A nanobody on the delta subunit of DNA polymerase III

The target is the delta subunit of DNA polymerase III from a member of the Rhodobacterales, possibly a single domain of it. In bacteria this subunit belongs to the clamp loader, which places the sliding clamp on DNA. Every structure and every outcome described here was computed; none was measured.

Target sequence: MLDILTYIAGIDRPKLLVKAARIGADTYHRDRHLPRLLRSAGAPKSALSLLKLAEIEADLNTQRVAKDATYSVTRHVAVLSAIVGEARLMQAAARE

The binder is a nanobody of 112 residues, numbered sequentially along the chain.

Starting binder sequence: EVQLVESGGGLVQAGGSLRLSCVASGITVSKSILAWYRQPPGNERDWVATIIGGLIYYADSVKGRFTVSRDNAKNTLYLQMNSLEPEDTATYYCWDPHKKIWGQGTLVTVSS

Predicted complex (target, then binder):
Amino acid sequence: MLDILTYIAGIDRPKLLVKAARIGADTYHRDRHLPRLLRSAGAPKSALSLLKLAEIEADLNTQRVAKDATYSVTRHVAVLSAIVGEARLMQAAARE
Amino acid sequence: EVQLVESGGGLVQAGGSLRLSCVASGITVSKSILAWYRQPPGNERDWVATIIGGLIYYADSVKGRFTVSRDNAKNTLYLQMNSLEPEDTATYYCWDPHKKIWGQGTLVTVSS
């Protein structure tokens, strides 16, 4: 059973942000998007990528709550979309 | 306050087994991304396994020998380690990347 929706609900993010992330996940392409998000040369395995994305997402949320001038809603949506996308890939692989 | 507490480490002969526990408070294990890492003596922490919801992924070096499970009633994450080898000697940690919290670690020593 995939619990990615349970994870998203547990992190208590604004509904509009979550909705945008779910939509963004439909167009998520890991080879294209993930290196930029992680600032890495390649795309790590999904399990490692999820760990790194979760750390980045937590930092972005702290910036959002603090109204930090460096906060980017576009980056926050992209990171959340990647979390959903990577979890979907892990779930698909487990079903095979 | 979020806290992760590992236990179950010890000395074991090669080929043996141990079960590690990570008891969580301040977070709900079933609703979290959690990972096991290990730090061999004199080396950096290495990823061992990740659990997210019902999905579990392992590093290639431990696949088939290590199993992650959880007990939601006890809010506890487990690492069952079988067929242990001397290279598995390390301090084992659980990690919550969202809260950026490590446990204190539990030492596993595997003798020849």

The modelled site was a mostly helical surface with a greasy middle and a charged rim. The target's Y7, I11, A47, L48, L50, L51, A54 and M90 supplied the nonpolar part; its E55 and D59 were acidic, its R13 and K45 basic. On the binder, I33 and A35 of CDR1 met Y7 and L51, while framework Y37 and W47 covered L51, A47 and L48. In CDR2, T50, I52, L55 and Y57 lay over L51, L50, M90, Q91 and A47. In CDR3, W95 lay against E55, P97 against L51 and A54, and H98 against I11 and A58, with a hydrogen bond to R13. Two salt bridges completed the picture: binder D60 with target K45, and binder K100 with target D59. In each round below, mutations were made to the parent sequence, meaning the best design up to that point.

1. The first round tested W95→I in CDR3. W95 had lain against the target's E55 with its broad aromatic face. The predicted call was reduced binding, and the parent sequence was kept. The model gave no dependable placement for I95, so its contacts could not be read. A plausible reason is that isoleucine, smaller and not aromatic, could not replace the surface that tryptophan had offered.

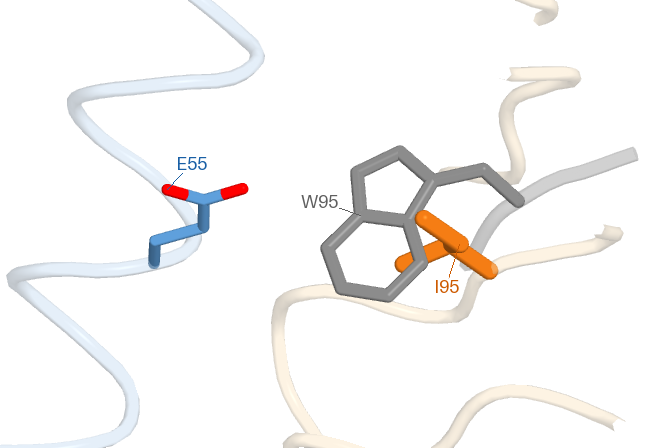
Close-up of W95→I, with the old side chain in gray, the new one in orange and the target's E55 in blue. The close-ups each come from a single predicted structure, whose polar contacts are dashed; some don't hold up in repeat predictions, and the text doesn't count them.

2. This round tested G54→Y in CDR2, where glycine had come only marginally near the target's D3. Relative to the parent sequence, the mutation was predicted to leave complex formation about unaffected, and it was not carried forward. Y54 did find new partners: it lay against the target's M1 and its side chain hydrogen-bonded to that residue's backbone. Those contacts brought no predicted gain, and the model does not show why.

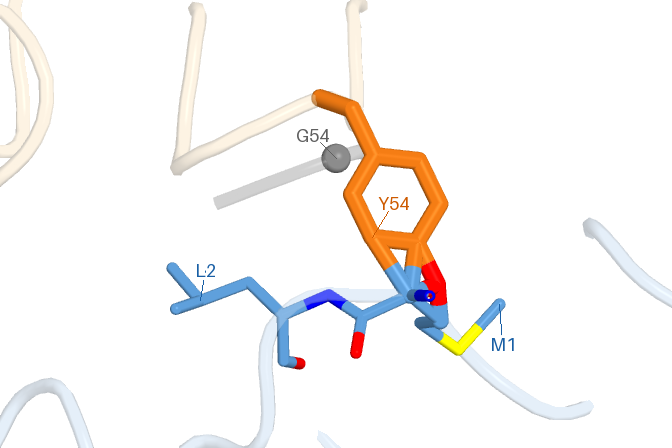
Close-up of G54→Y near the target's M1 and L2.

3. Two mutations were made together, I33→L in CDR1 and P97→I in CDR3. I33 had rested on the target's Y7, and P97 on its L51 and A54. With both in place, binding was expected to decrease relative to the parent sequence, which was retained. Neither new side chain could be placed with confidence. Both replacements were still nonpolar, so loss of greasy character is not an obvious cause, and the pair cannot be separated here.

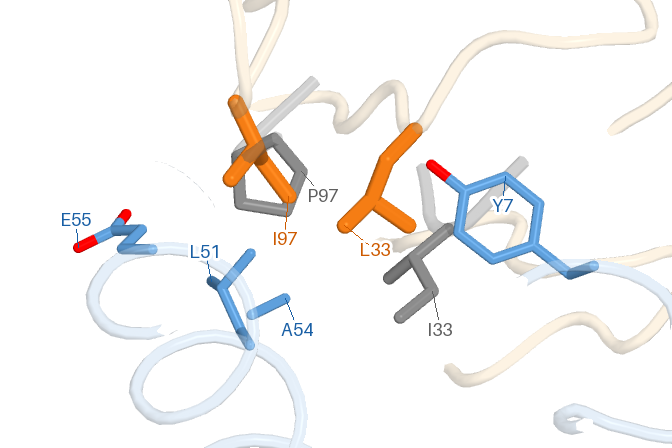
Close-up of I33→L and P97→I, with the target's Y7, L51, A54 and E55.

4. Another pair followed in CDR3: P97→V and K100→E. P97 had covered the target's L51 and A54, and K100 had formed a salt bridge with its D59. Within the binding region, this combination was predicted to disfavor binding strongly, and the parent sequence stood. The model settled on no clear position for either residue. Turning a positive charge negative opposite an acidic residue would be expected to cause repulsion, though the change at 97 may have contributed.

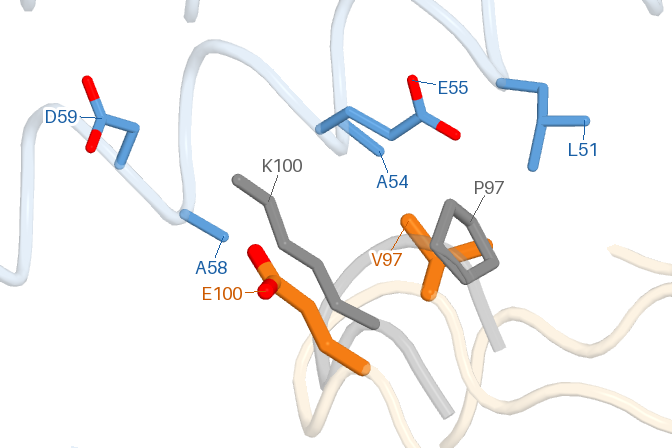
Close-up of P97→V and K100→E, with the target's L51, A54, E55, A58 and D59.

5. Position 54 was changed again, this time G54→D. The glycine still had only its marginal approach to the target's D3. Against the parent sequence, the variant was predicted to win on affinity, and it became the new parent. D54 itself held no steady contact with the target. Elsewhere, binder I33 gained the target's I4, while binder H98 lost its hydrogen bond to the target's R13. These changes do not clearly explain the gain.

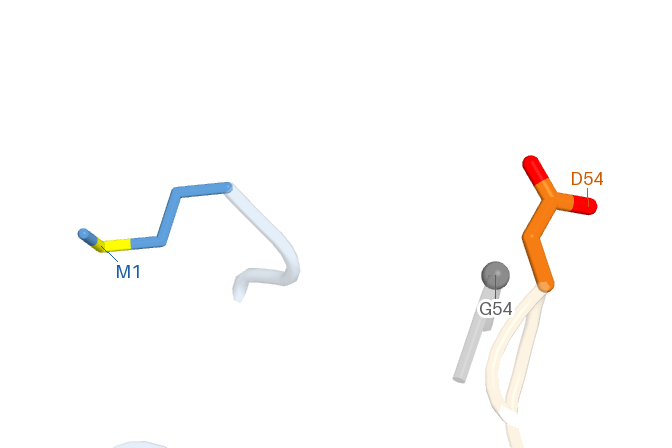
Close-up of G54→D near the target's M1.

6. Next came Y57→G in CDR2. Y57 had lain against the target's A47 and M90 and hydrogen-bonded to the backbone of M90, so the mutation removed a well-connected side chain. The predicted call was enhanced binding, and G57 was carried forward. Glycine only grazed A47 and M90, and binder I52 lost the target's L2. In exchange, W47 reached the target's K45, T50 reached A47, and the backbone of Y58 hydrogen-bonded to K45. Removing the bulk may have let these neighbors settle closer.

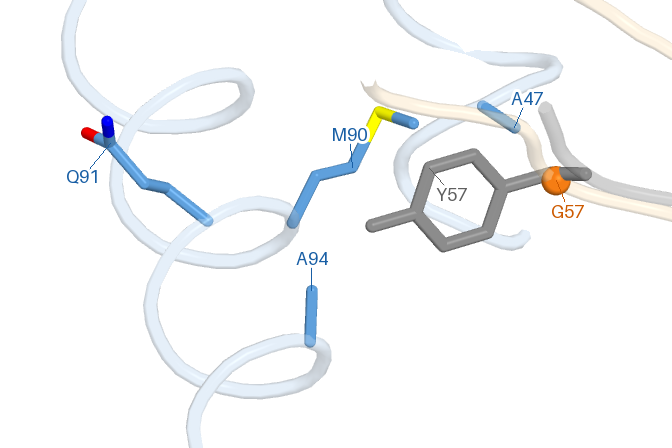
Close-up of Y57→G, with the target's A47, M90, Q91 and A94.

7. Two CDR2 mutations were combined, T50→I and L55→G. T50 had lain against the target's A47 and L51, its side chain hydrogen-bonded to the backbone of A47; L55 had covered M90 and Q91. Relative to the parent sequence, the pair was predicted to disfavor complex formation, and it was dropped. I50 kept A47 and L51 and added M90, but the hydrogen bond was gone, and G55 only brushed M90. Either loss could have weakened the interface; this round does not divide the blame.

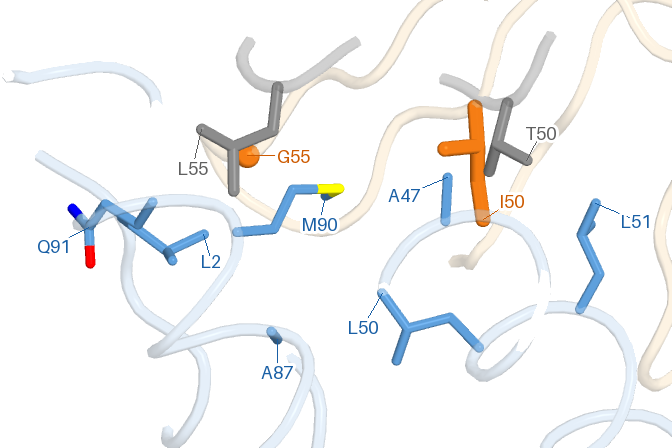
Close-up of T50→I and L55→G, with the target's L2, A47, L50, L51, A87, M90 and Q91.

8. CDR3 received H98→N and K100→R. H98 had rested on the target's I11, while K100 had touched E55 and kept its salt bridge with D59. With both mutations, binding was expected to increase relative to the parent sequence, and the pair was adopted. N98 made only light contacts, around Y7, I11, R13, E57 and A58. R100 kept E55 and the salt bridge, and added A58 and a hydrogen bond to T62. Arginine preserves the positive charge and can form more hydrogen bonds than lysine, which may have helped, but the share owed to N98 is unknown.

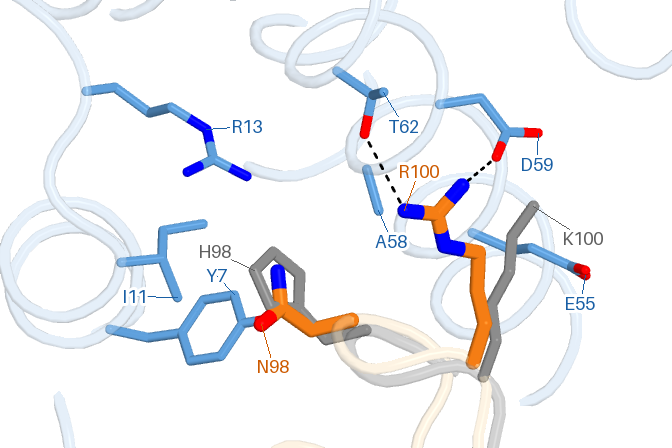
Close-up of H98→N and K100→R, with the target's Y7, I11, R13, E55, A58, D59 and T62.

9. T50→I was now tried alone. T50 was still hydrogen-bonded through its side chain to the backbone of the target's A47, and rested on A47 and L51. This mutation within the binding region was predicted to disfavor binding by a wide margin, so T50 stayed. I50 still covered A47 and L51 but had lost the hydrogen bond, which an isoleucine side chain cannot make. That is the likeliest reason, although W47 and Y58 also lost their contacts with the target's K45.

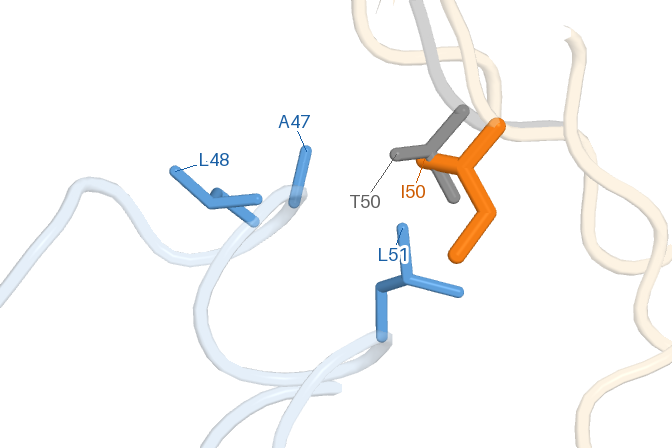
Close-up of T50→I, with the target's A47, L48 and L51.

10. I52→V shortened a nonpolar side chain in CDR2 that had rested on the target's M90. Against the parent sequence, the variant was predicted to win on affinity, and V52 was carried forward. Valine made only light contact with the target's I4 and L50. The contacts alone do not account for the gain; perhaps the slightly smaller side chain fitted more comfortably.

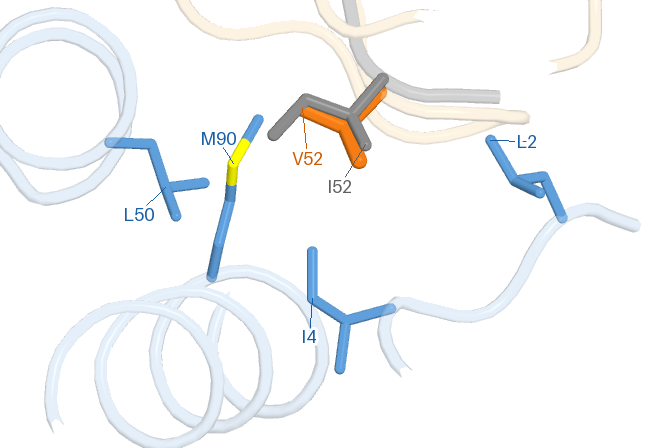
Close-up of I52→V, with the target's L2, I4, L50 and M90.

11. P97→L was tested by itself. P97 was then touching the target's L51, A54 and E55. The predicted call was strongly reduced binding, and proline was kept. L97 still covered L51 and A54, but W95 and R100 both lost E55, and R100 no longer lay against D59, while binder K63 came near the like-charged K45 of the target. The larger, more flexible leucine may have disturbed its CDR3 neighbors.

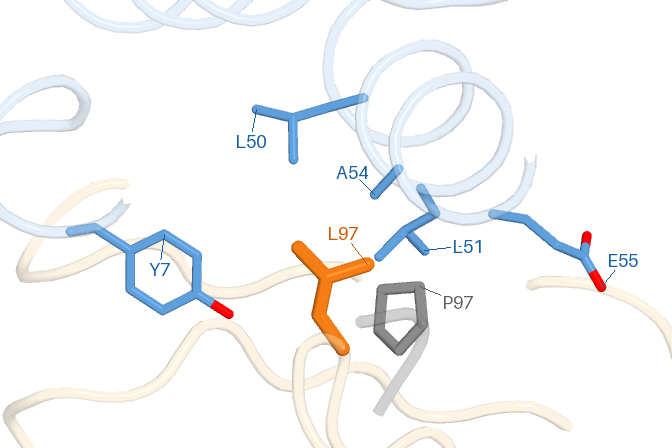
Close-up of P97→L, with the target's Y7, L50, L51, A54 and E55.

12. G57→H put a side chain back at position 57, where glycine had only grazed the target's A47 and M90. Relative to the parent sequence, it was predicted to disfavor complex formation, and G57 remained. H57 did gain firmer contact with both A47 and M90. The extra contact evidently did not pay in the model, perhaps because a bulky, polar ring suits this nonpolar patch poorly.

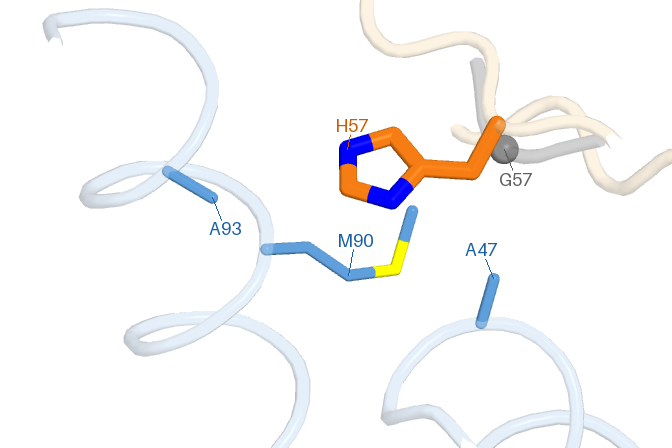
Close-up of G57→H, with the target's A47, M90 and A93.

13. I33→L was tried alone in CDR1, where I33 lay against the target's Y7. Binding was expected to decrease relative to the parent sequence, and isoleucine was retained. L33 kept Y7 and even added L50. However, T50 lost L51, W47 lost K45 and R100 lost E55. Since leucine is just as nonpolar and about the same size, the difference may lie in side-chain shape.

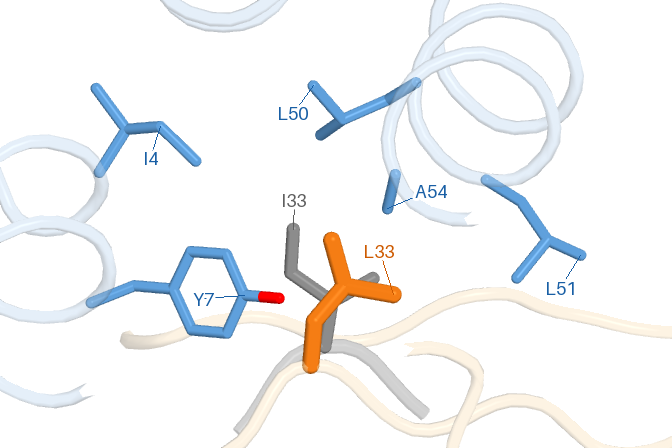
Close-up of I33→L, with the target's I4, Y7, L50, L51 and A54.

14. N98→F replaced a small polar residue in CDR3 that had made light contacts with the target's Y7, I11, R13, A54, E57 and A58. Within the binding region, the mutation was predicted to disfavor binding, and N98 was kept. F98 gained fuller contact with Y7, I11, A54, E57 and I83. Yet P97 and R100 lost E55, and R100 no longer lay against D59. The large ring probably gained its own contacts at its neighbors' expense.

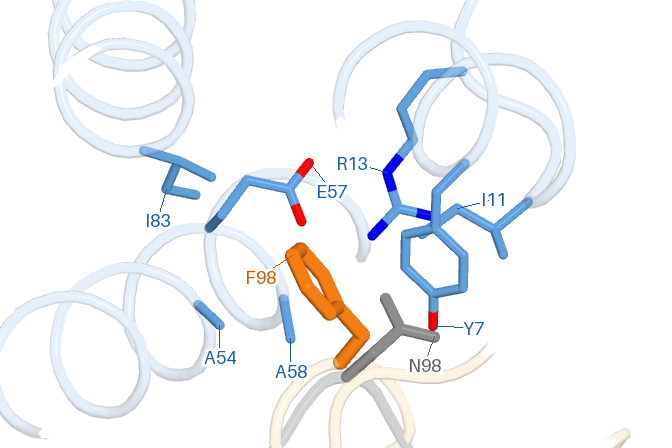
Close-up of N98→F, with the target's Y7, I11, R13, A54, E57, A58 and I83.

15. P97→G removed the side chain that had covered the target's L51, A54 and E55. Against the parent sequence, the variant was predicted to lose heavily on affinity, and P97 stayed. G97 only skimmed the same three residues, and R100 lost its hydrogen bond to T62 and its packing against D59. Glycine offers little nonpolar surface and is far more flexible than proline, and either property could have hurt.

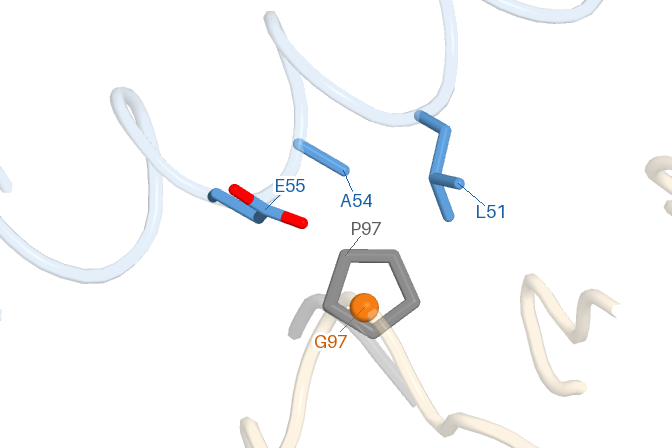
Close-up of P97→G, with the target's L51, A54 and E55.

16. Y58→Q changed a CDR2 residue whose contact with the target was a hydrogen bond from its backbone to K45. The predicted call was essentially no effect on binding, and the parent sequence was unchanged. Q58 made the same backbone hydrogen bond. Because the side chain was not part of that contact, swapping it would be expected to matter little.

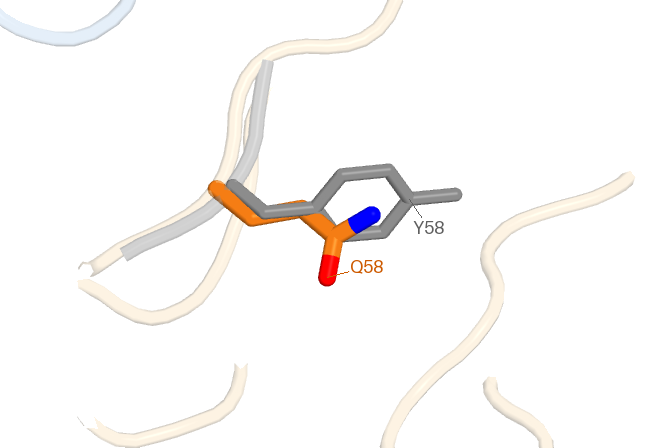
Close-up of Y58→Q, with no target residue close enough to the side chain to be drawn.

17. R100→Y removed the positive charge in CDR3 that had formed a salt bridge with the target's D59, a hydrogen bond with T62, and contacts with E55 and A58. Relative to the parent sequence, it was predicted to disfavor complex formation strongly, and R100 was kept. Y100 retained only E55, and I33 lost Y7. An uncharged ring cannot replace a salt bridge to an acidic residue, which is the probable cause.

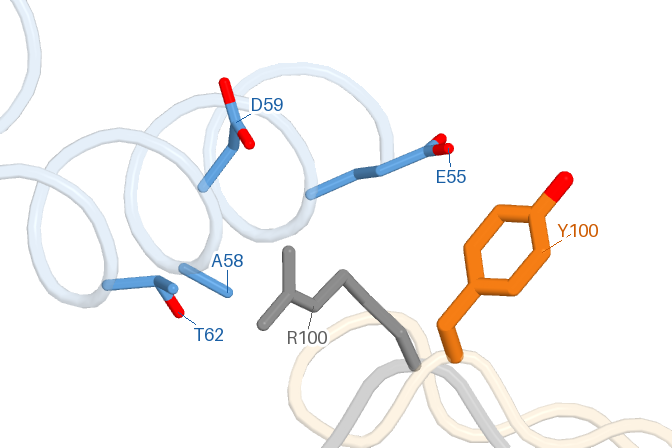
Close-up of R100→Y, with the target's E55, A58, D59 and T62.

The best design was therefore the parent sequence as it stood after I52→V, carrying I52→V, G54→D, Y57→G, H98→N and K100→R. It was predicted to bind far better than the starting design, with a confidently modelled interface.

Final binder sequence: EVQLVESGGGLVQAGGSLRLSCVASGITVSKSILAWYRQPPGNERDWVATIVGDLIGYADSVKGRFTVSRDNAKNTLYLQMNSLEPEDTATYYCWDPNKRIWGQGTLVTVSS

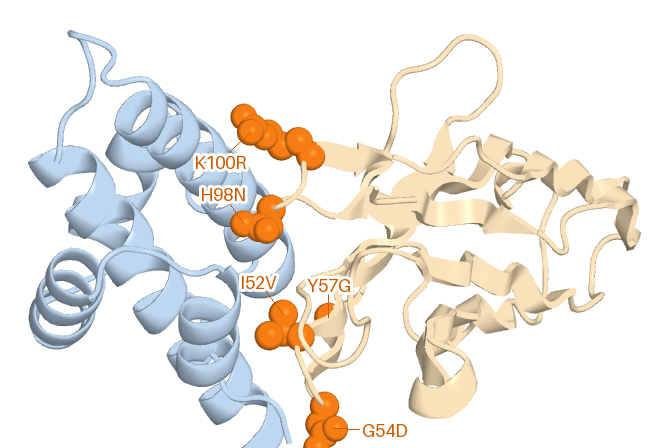
The whole final complex, with the target in pale blue, the binder in pale orange and the side chains that differ from the start as orange spheres.

What this target wants from a binder, so far as the predictions go, is a nonpolar center held in place by a few exact polar contacts. At position 97, proline was favored over the target's L51, A54 and E55: leucine and glycine alone were both predicted to be far worse, and isoleucine and valine also failed, though each came with a second mutation. Position 100 calls for a positive charge facing D59. Arginine was part of a favorable pair, tyrosine alone was strongly unfavorable, and glutamate failed in company with a change at 97.

Position 50 needs a small side chain that can hydrogen-bond to the backbone of A47; isoleucine kept the greasy contacts and still lost heavily. Position 33 favors isoleucine over leucine against Y7, and position 95 favors tryptophan over isoleucine beside E55. Position 57 is best left as glycine, since both tyrosine and histidine made more contact there and ranked lower. Position 98 favors asparagine over phenylalanine, while its advantage over histidine was seen only alongside K100→R. Valine at 52 and aspartate at 54 were favored for reasons the contacts leave unclear. Leucine at 55 covers M90 and Q91, but its replacement was never tested alone. The side chain at 58 appears free to vary.

The predictions advise against adding bulk merely to gain contacts, against losing the positive charge opposite D59, and against trading a hydrogen bond for more greasy surface. Binder A35, Y37, W47 and D60 also line the modelled interface, but they were never varied, so their importance remains an open question.